# Reviewing a minibinder against a Calidithermus histidine phosphatase

A catalytic histidine gives the histidine phosphatase superfamily its name. The target here is a Branch 1 member from Calidithermus, possibly a single domain of the protein, and the binder is a helical miniprotein of 78 residues. All structures and binding outcomes are computed predictions, and none comes from an assay.

Target sequence: MAPRLLLLLWLGSVALGQGLQGPELLGELRKGGYVIYFRHAETDQSQGPLELANKDRIPADYLDCSLQRNLDARGREQALAIGRAFRELGIPVGAVLSSPYCRCRDTAELAFGRSARSDVLLGVGVTEAEMRAKLPEFRRLLSTPPAPGTNTVLVAHLGPLNYLTDRAIELEQGEAAVIRPLGERGYGLVARLEPEGWARLAAR

Starting binder: NVLDKLSEADRQRLKEIIAAFMNENFWDRDREDLIRIAEQLAPYMGEEYREALAKLKEGPNPIAIGILLHILDKALKQ

Structure prediction before any mutation:
Amino acid sequence: MAPRLLLLLWLGSVALGQGLQGPELLGELRKGGYVIYFRHAETDQSQGPLELANKDRIPADYLDCSLQRNLDARGREQALAIGRAFRELGIPVGAVLSSPYCRCRDTAELAFGRSARSDVLLGVGVTEAEMRAKLPEFRRLLSTPPAPGTNTVLVAHLGPLNYLTDRAIELEQGEAAVIRPLGERGYGLVARLEPEGWARLAAR
Amino acid sequence: NVLDKLSEADRQRLKEIIAAFMNENFWDRDREDLIRIAEQLAPYMGEEYREALAKLKEGPNPIAIGILLHILDKALKQ
Repeated sequence: MAPRLLLLLWLGSVALGQGLQGPELLGELRKGGYVIYFRHAETDQSQGPLELANKDRIPADYLDCSLQRNLDARGREQALAIGRAFRELGIPVGAVLSSPYCRCRDTAELAFGRSARSDVLLGVGVTEAEMRAKLPEFRRLLSTPPAPGTNTVLVAHLGPLNYLTDRAIELEQGEAAVIRPLGERGYGLVARLEPEGWARLAAR
Repeated sequence: NVLDKLSEADRQRLKEIIAAFMNENFWDRDREDLIRIAEQLAPYMGEEYREALAKLKEGPNPIAIGILLHILDKALKQ
């Protein structure tokens, strides 16, 4: 139900995967009007549960990256490559919002040269009650049309998107969901892209 | 191995809980199931495990979760 509901309700009549790839998707992105939700790029995956838990103890100190799980070298390369693809393909970017965690902020800054902090995008260091309380505002971020001629970029975590969509949209680190905002009607999933997929949009 | 005390379903659920925690997608249901599973193993575990379990039962506690999952992840990999 939930995965099919998301596809049926959020995509309208568009056949998933048929009209949402390659040059057609690029053409739509160039017009603007989409919300592009990135899960932060790759972080060091060798850390165990206790090491991760210690970094989560200080979520309020987002200025100290040494207390956080950070992008690794491949993650930094992913972010830079995404940014190059956007510039080379002429995909217009308006607002760039990120979770305040360093891995999210760094992804946004490496790819797009800027980020504005949005605590609605936090998915780490929040209780489930806090996540539920902010779902209306989070849903609104996905549902709000961007400034004309631009796309909105959100850089965040897996948790908020999974929680809102009941796991219908699952992203690996560095992947993105391209979302069509529908205002009061909500939002729809248009495409999901791997970090390397942006550069391939120019290939017919 | 202490994990032999768990049903196959509970061992599989434990793997999912660890993955959820490592993927920063760990919520109340995961904590509740972790407590239920960890309680089954408590008679066979040391004081550090039991103290972490007690703290986790009082409410969300990332360090308590980390300690429990560190011990349990090591046991799963043996």

In the starting model, Phe21 and Met22 of the binder's first helix lie against the target's Gly48 to Ala53 stretch, which the fourth helix also meets. The binder loop after the first helix carries Glu24 toward target Arg69 and Arg103, and Trp27 toward target Met131 and Tyr163.

Each trial edits the best design so far, called the reference, and is compared with it. Edits always refer to binder residues.

## Trial 1: p.Phe21Met/p.Glu24Ala

The pair p.Phe21Met/p.Glu24Ala is predicted to diminish binding sharply. In the reference, Phe21 rests on target Pro49, Leu52 and Ala53, while Glu24 forms salt bridges with target Arg69 and Arg103. The edited binder cannot be placed reliably. Losing a rigid ring and losing a charge are both plausible causes, and this trial cannot separate them.

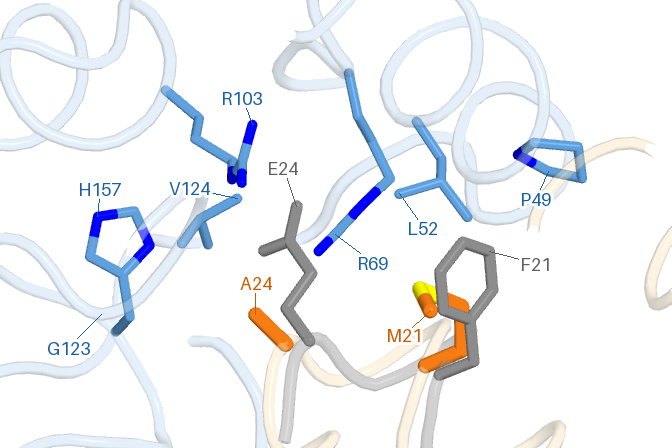
Edits p.Phe21Met/p.Glu24Ala near target Pro49, Leu52, Arg69 and Arg103, with old side chains in gray, new ones in orange and target residues in blue. Dashes in these pictures mark polar contacts in a single prediction; the discussion ignores those that don't recur across predictions.

## Trial 2: p.Gly66Ile

With p.Gly66Ile, the design ranks far worse. Gly66, in the binder's fourth helix, only grazes target Pro49, Leu50 and Ala53, and the isoleucine variant has no dependable docked position. Glycine lets a helix approach its partner closely, so a bulky branched side chain probably finds too little room here.

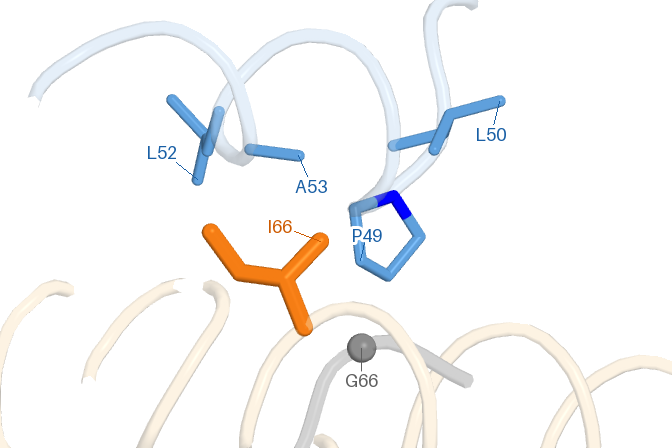
Edit p.Gly66Ile beside target Pro49, Leu50, Leu52 and Ala53.

## Trial 3: p.Glu24Leu

The single edit p.Glu24Leu ranks far worse than the reference. Besides pairing with the target's arginines, Glu24 touches target Val124 and sits near the like charge of target Asp56. Leucine could suit the valine and remove that repulsion, yet the predicted binding mode becomes uncertain. The attraction to the arginines appears to count for more.

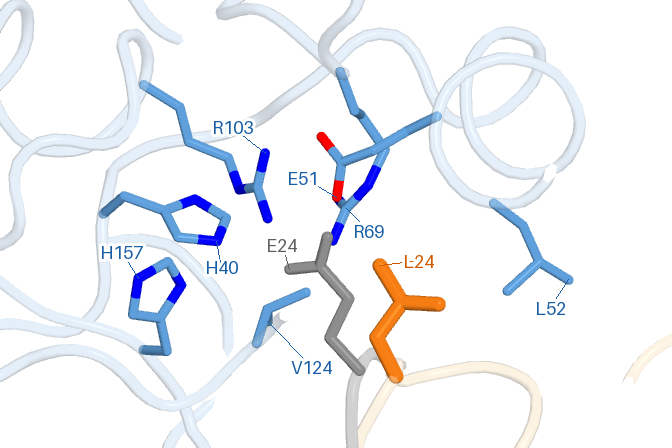
Edit p.Glu24Leu among target His40, Arg69, Arg103, Val124 and His157.

## Trial 4: p.Phe21Leu/p.Glu24Ala

Predicted binding is greatly diminished by p.Phe21Leu/p.Glu24Ala. Leucine keeps position 21 hydrophobic but lacks the flat face that phenylalanine offers target Pro49, and alanine cannot form the salt bridges of Glu24. No trustworthy complex emerges. Because the glutamate is removed again, this says little about leucine itself.

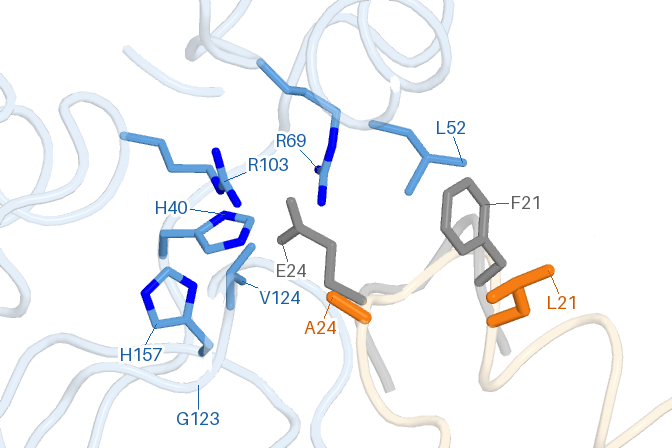
Edits p.Phe21Leu/p.Glu24Ala near target Leu52, Arg69, Arg103 and Val124.

## Trial 5: p.Met22His/p.Leu69Ile

The combination p.Met22His/p.Leu69Ile ranks much worse. Binder Met22 lies along target Gly48, Pro49 and Leu52, and binder Leu69 meets the same proline from the fourth helix. The variant's placement is too uncertain to yield new contacts. A polar ring at 22 or branching nearer the backbone at 69 could each disturb this nonpolar fit.

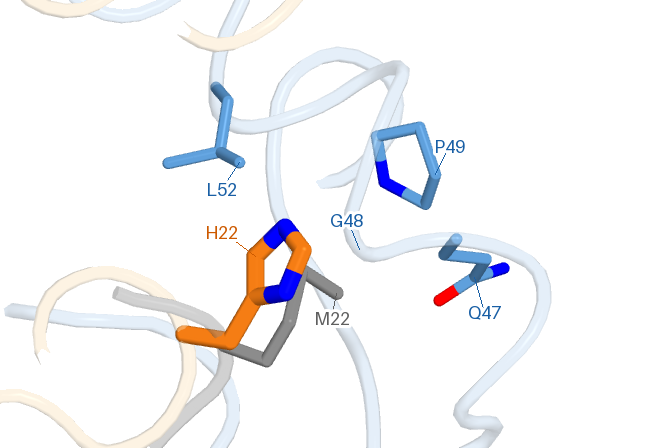
Edit p.Met22His beside target Gln47, Gly48, Pro49 and Leu52.

## Trial 6: p.Met22Tyr/p.Trp27Phe

A large drop in binding is predicted for p.Met22Tyr/p.Trp27Phe. Trp27, in the binder's loop, spreads over target Glu128, Met131, Gly159 and Tyr163. Phenylalanine has less surface to offer there, while tyrosine is stiffer and wider than the methionine it replaces against target Pro49. The model settles on no clear arrangement, and either edit may be responsible.

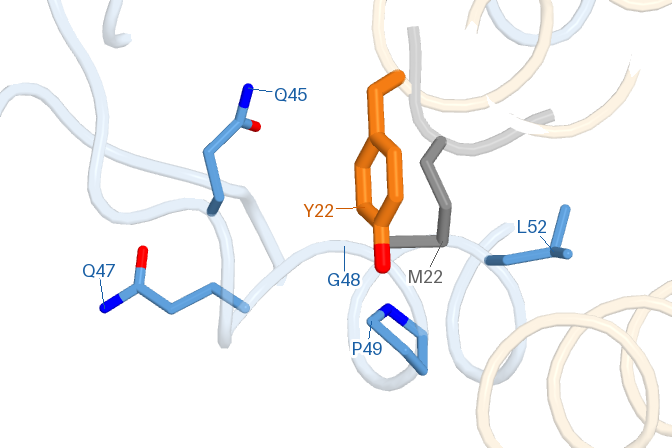
Edit p.Met22Tyr beside target Gln45, Gly48, Pro49 and Leu52.

## Trial 7: p.Asn23Glu/p.Trp27Asn

The design carrying p.Asn23Glu/p.Trp27Asn ranks far worse. Asn23, at the end of the binder's first helix, hydrogen-bonds to target Arg39. Glutamate might in principle pair with that arginine, but it arrives together with a small amide in place of the broad Trp27 ring. With no credible docking to inspect, the effect of the new charge stays unknown.

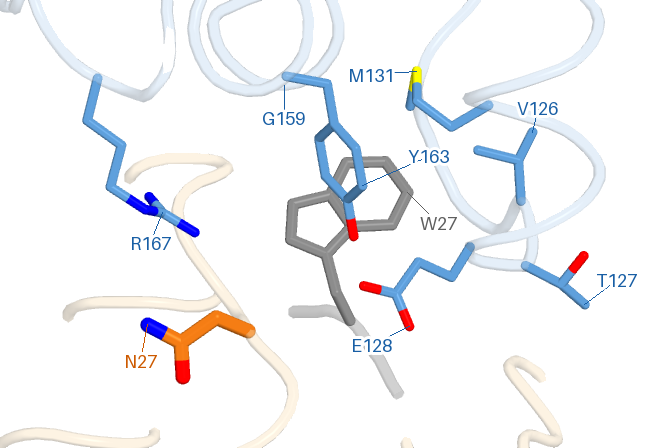
Edit p.Trp27Asn near target Glu128, Met131, Gly159 and Tyr163.

## Trial 8: p.Met22Gln

On its own, p.Met22Gln is predicted to diminish binding severely. The contacts of Met22 with target Gly48, Pro49 and Leu52 give way to an ill-defined complex. Glutamine has about the same length and flexibility as methionine but ends in a polar amide, which suggests that this patch needs nonpolar character as well as reach.

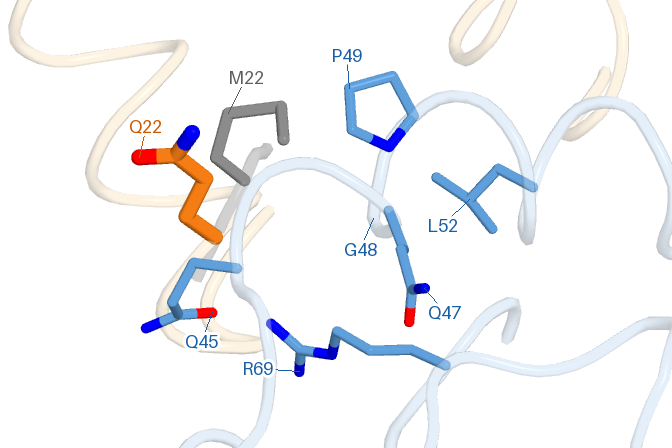
Edit p.Met22Gln near target Gly48, Pro49, Leu52 and Arg69.

## Trial 9: p.Pro62Trp/p.Ile67Phe

Together, p.Pro62Trp/p.Ile67Phe are predicted to boost binding. Both lie in the binder's fourth helix. Pro62 only brushes target Ala53, whereas Trp62 reaches target Gly125, where the absence of a side chain can let a flat ring lie against the backbone. Position 67 stays at the fringe of target Leu50 before and after.

The visible change is at 62, but neither edit is tested alone. Both enter the reference.

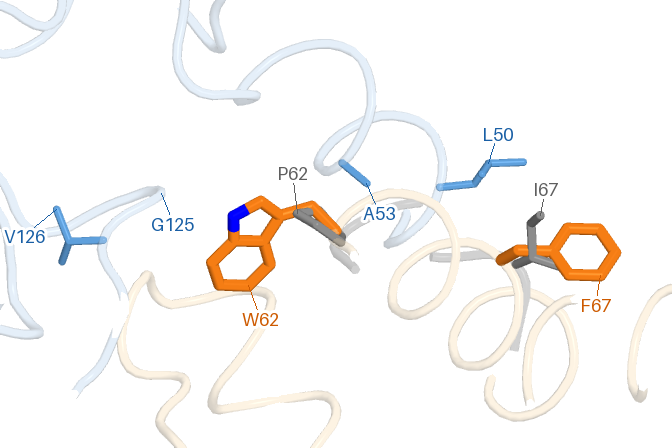
Edits p.Pro62Trp/p.Ile67Phe with target Leu50, Ala53, Gly125 and Val126.

## Trial 10: p.Met22Glu/p.Trp62Lys

Against the updated reference, p.Met22Glu/p.Trp62Lys ranks far worse. Glu22 still touches target Leu52 and makes a backbone hydrogen bond to target Arg69, but it gives up target Gly48 and Pro49. Lys62 leaves target Gly125 for Ala53 and hydrogen-bonds to the backbone of target Lys55. The new polar bonds apparently do not repay the nonpolar surface lost across the two positions.

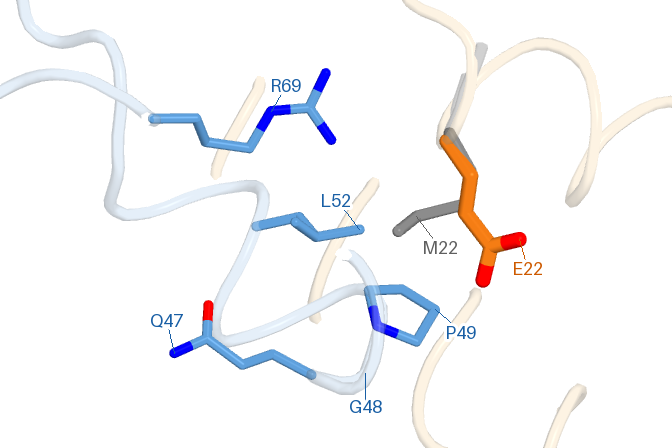
Edit p.Met22Glu near target Gly48, Pro49, Leu52 and Arg69.

## Trial 11: p.Met22Lys/p.Trp27Thr

The pair p.Met22Lys/p.Trp27Thr is expected to diminish binding heavily. Lysine brings a charge to the position where Met22 covers target Pro49 and Leu52, and threonine is too short to span the surface from target Met131 to Tyr163 as Trp27 does. No reliable bound structure results, and the two effects cannot be told apart.

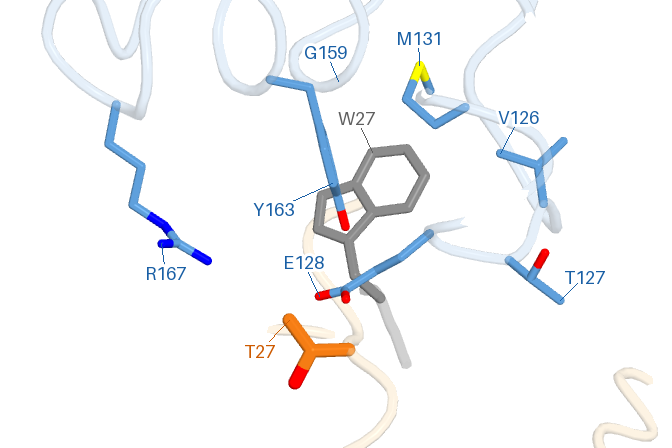
Edit p.Trp27Thr near target Glu128, Met131, Gly159 and Tyr163.

## Trial 12: p.Pro60Val

The design with p.Pro60Val ranks better. Pro60, in the loop before the binder's fourth helix, has no consistent contact with the target, whereas Val60 sits against target Thr127. Valine's methyl groups suit the nonpolar side of a threonine, and removing proline may also let the loop adjust. The edit is carried forward.

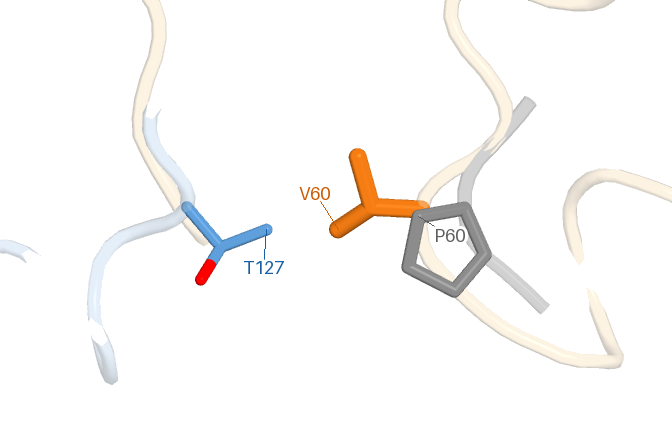
Edit p.Pro60Val next to target Thr127.

## Trial 13: p.Trp27Ser

The edit p.Trp27Ser is predicted to diminish binding. In this reference, Trp27 covers target Thr127, Glu128, Met131, Gly159 and Tyr163, while serine keeps only a faint touch on Glu128. Nearby, binder Asn25 loses its hold on target Gly159 and Asn162.

Target Arg39 gains a salt bridge from binder Glu24 and a backbone hydrogen bond from binder Asn23, without making up the difference. The indole probably both buries surface and helps position the loop.

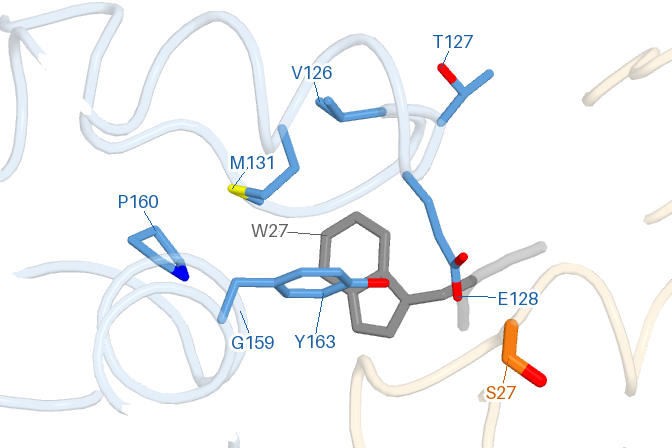
Edit p.Trp27Ser near target Thr127, Glu128, Met131, Gly159 and Tyr163.

## Trial 14: p.Glu24Ala/p.Asp73Glu

With p.Glu24Ala/p.Asp73Glu, the binder ranks worse. Ala24 retains contact with target Val124 but loses the salt bridges to target Arg69 and Arg103 and the hydrogen bonds to target His40 and His157. In the fourth helix, the longer Glu73 rests on target Pro49, which Asp73 hardly reaches.

Binder Asn23 and Phe67 pick up target Leu158 and Leu50 respectively, while binder Asn25 slips off target Gly159. The lost polar network is the likely cost. The decline is milder than in earlier trials with Ala24, but both the reference and the accompanying edit differ.

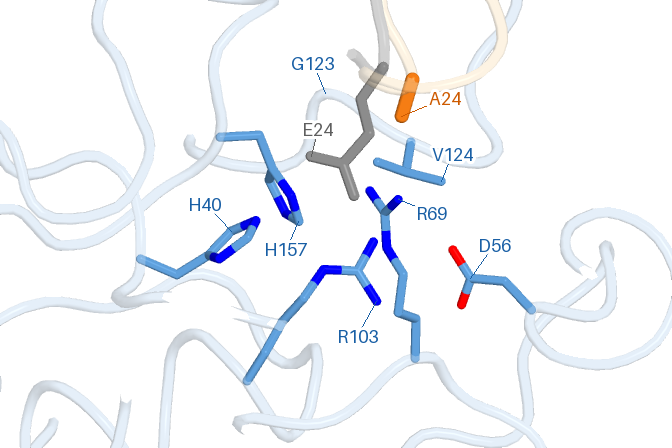
Edit p.Glu24Ala among target His40, Arg69, Arg103, Val124 and His157.

## Trial 15: p.Trp27Thr/p.Gly66Ala

Binding is predicted to diminish with p.Trp27Thr/p.Gly66Ala. Thr27 only skims target Glu128, Tyr163 and Arg167, leaving the tryptophan's patch largely bare. Ala66 settles against target Leu50, so a methyl group seems to fit there, though its own effect is unknown.

As with serine at 27, binder Asn23 and Glu24 gain bonds to target Arg39, and binder Asn25 leaves target Gly159 and Asn162. Glu24 also loses its hydrogen bond to target His157, and binder Trp62 gains contact with target Ile58. The recurring loop changes point toward the missing tryptophan as the main cause.

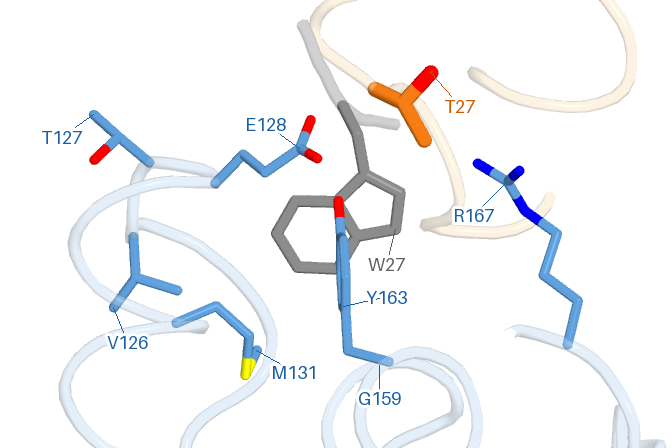
Edit p.Trp27Thr near target Glu128, Met131, Tyr163 and Arg167.

## Trial 16: p.Phe21Tyr

The variant p.Phe21Tyr ranks about level with the reference. Like Phe21, Tyr21 lies on target Pro49 and Leu52, and it adds hydrogen bonds to the target backbone at Pro49 and Ala53. These may only offset the cost of taking a hydroxyl out of water. The reference keeps phenylalanine.

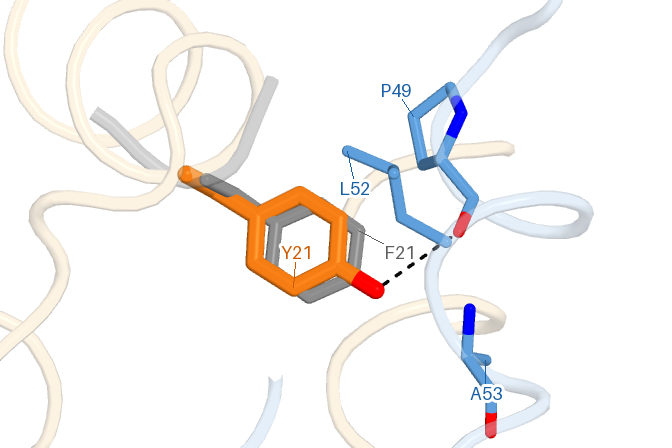
Edit p.Phe21Tyr beside target Pro49, Leu52 and Ala53.

## Trial 17: p.His70Phe/p.Leu72Phe

The pair p.His70Phe/p.Leu72Phe is predicted to boost binding. In the binder's fourth helix, position 70 lies against target Leu50 both before and after, and phenylalanine is a more hydrophobic partner for leucine than histidine is. Neither residue at 72 makes lasting contact with the target, so contacts cannot explain any contribution it has. Both edits are kept, with the credit undivided.

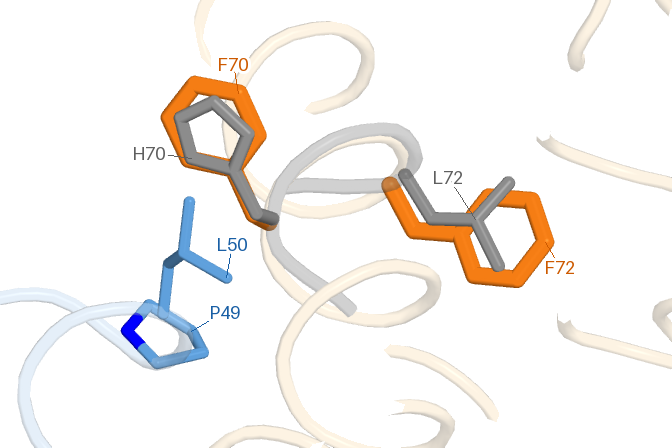
Edits p.His70Phe/p.Leu72Phe with target Pro49 and Leu50.

## The final design

The best design overall comes from trial 17 and carries p.Pro60Val/p.Pro62Trp/p.Ile67Phe/p.His70Phe/p.Leu72Phe. It ranks far better than the starting binder, and its interface is predicted with confidence. All the retained edits lie in or just before the fourth helix.

Final binder: NVLDKLSEADRQRLKEIIAAFMNENFWDRDREDLIRIAEQLAPYMGEEYREALAKLKEGVNWIAIGFLLFIFDKALKQ

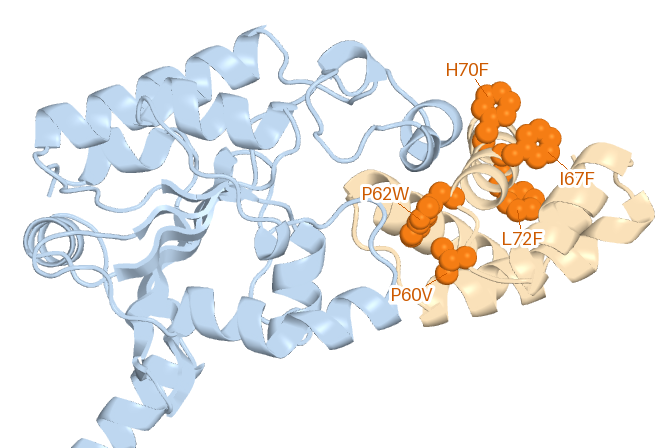
The whole final complex, with the target in pale blue, the binder in pale orange and side chains that differ from the start as orange spheres.

## What this target wants from a binder

The predictions favor keeping the binder's first helix and the following loop largely intact. Glu24 supplies a carboxylate to target Arg69, Arg103 and His157. Trp27 supplies a broad aromatic face to target Thr127, Glu128, Met131, Gly159 and Tyr163. Around them, binder Asn23 and Asn25 hydrogen-bond to target Arg39 and Asn162 respectively.

Against target Pro49 and Leu52, the models prefer a flexible nonpolar side chain at binder position 22, where every design without methionine ranks far worse. Phenylalanine and tyrosine serve about equally at 21.

The predicted gains come with hydrophobic residues in and near the fourth helix: Val60 on target Thr127, Trp62 along target Gly125 to Thr127, and Phe70 on target Leu50. Only Val60 is supported by an edit made alone, and the roles of binder Phe67 and Phe72 remain unresolved.

The predictions argue against an uncharged aliphatic residue at binder position 24, a small polar one at 27, a polar or charged one at 22, and branched bulk at 66. They favor extending nonpolar contact while preserving the glutamate's salt bridges, and give little reward for extra hydrogen bonds alone.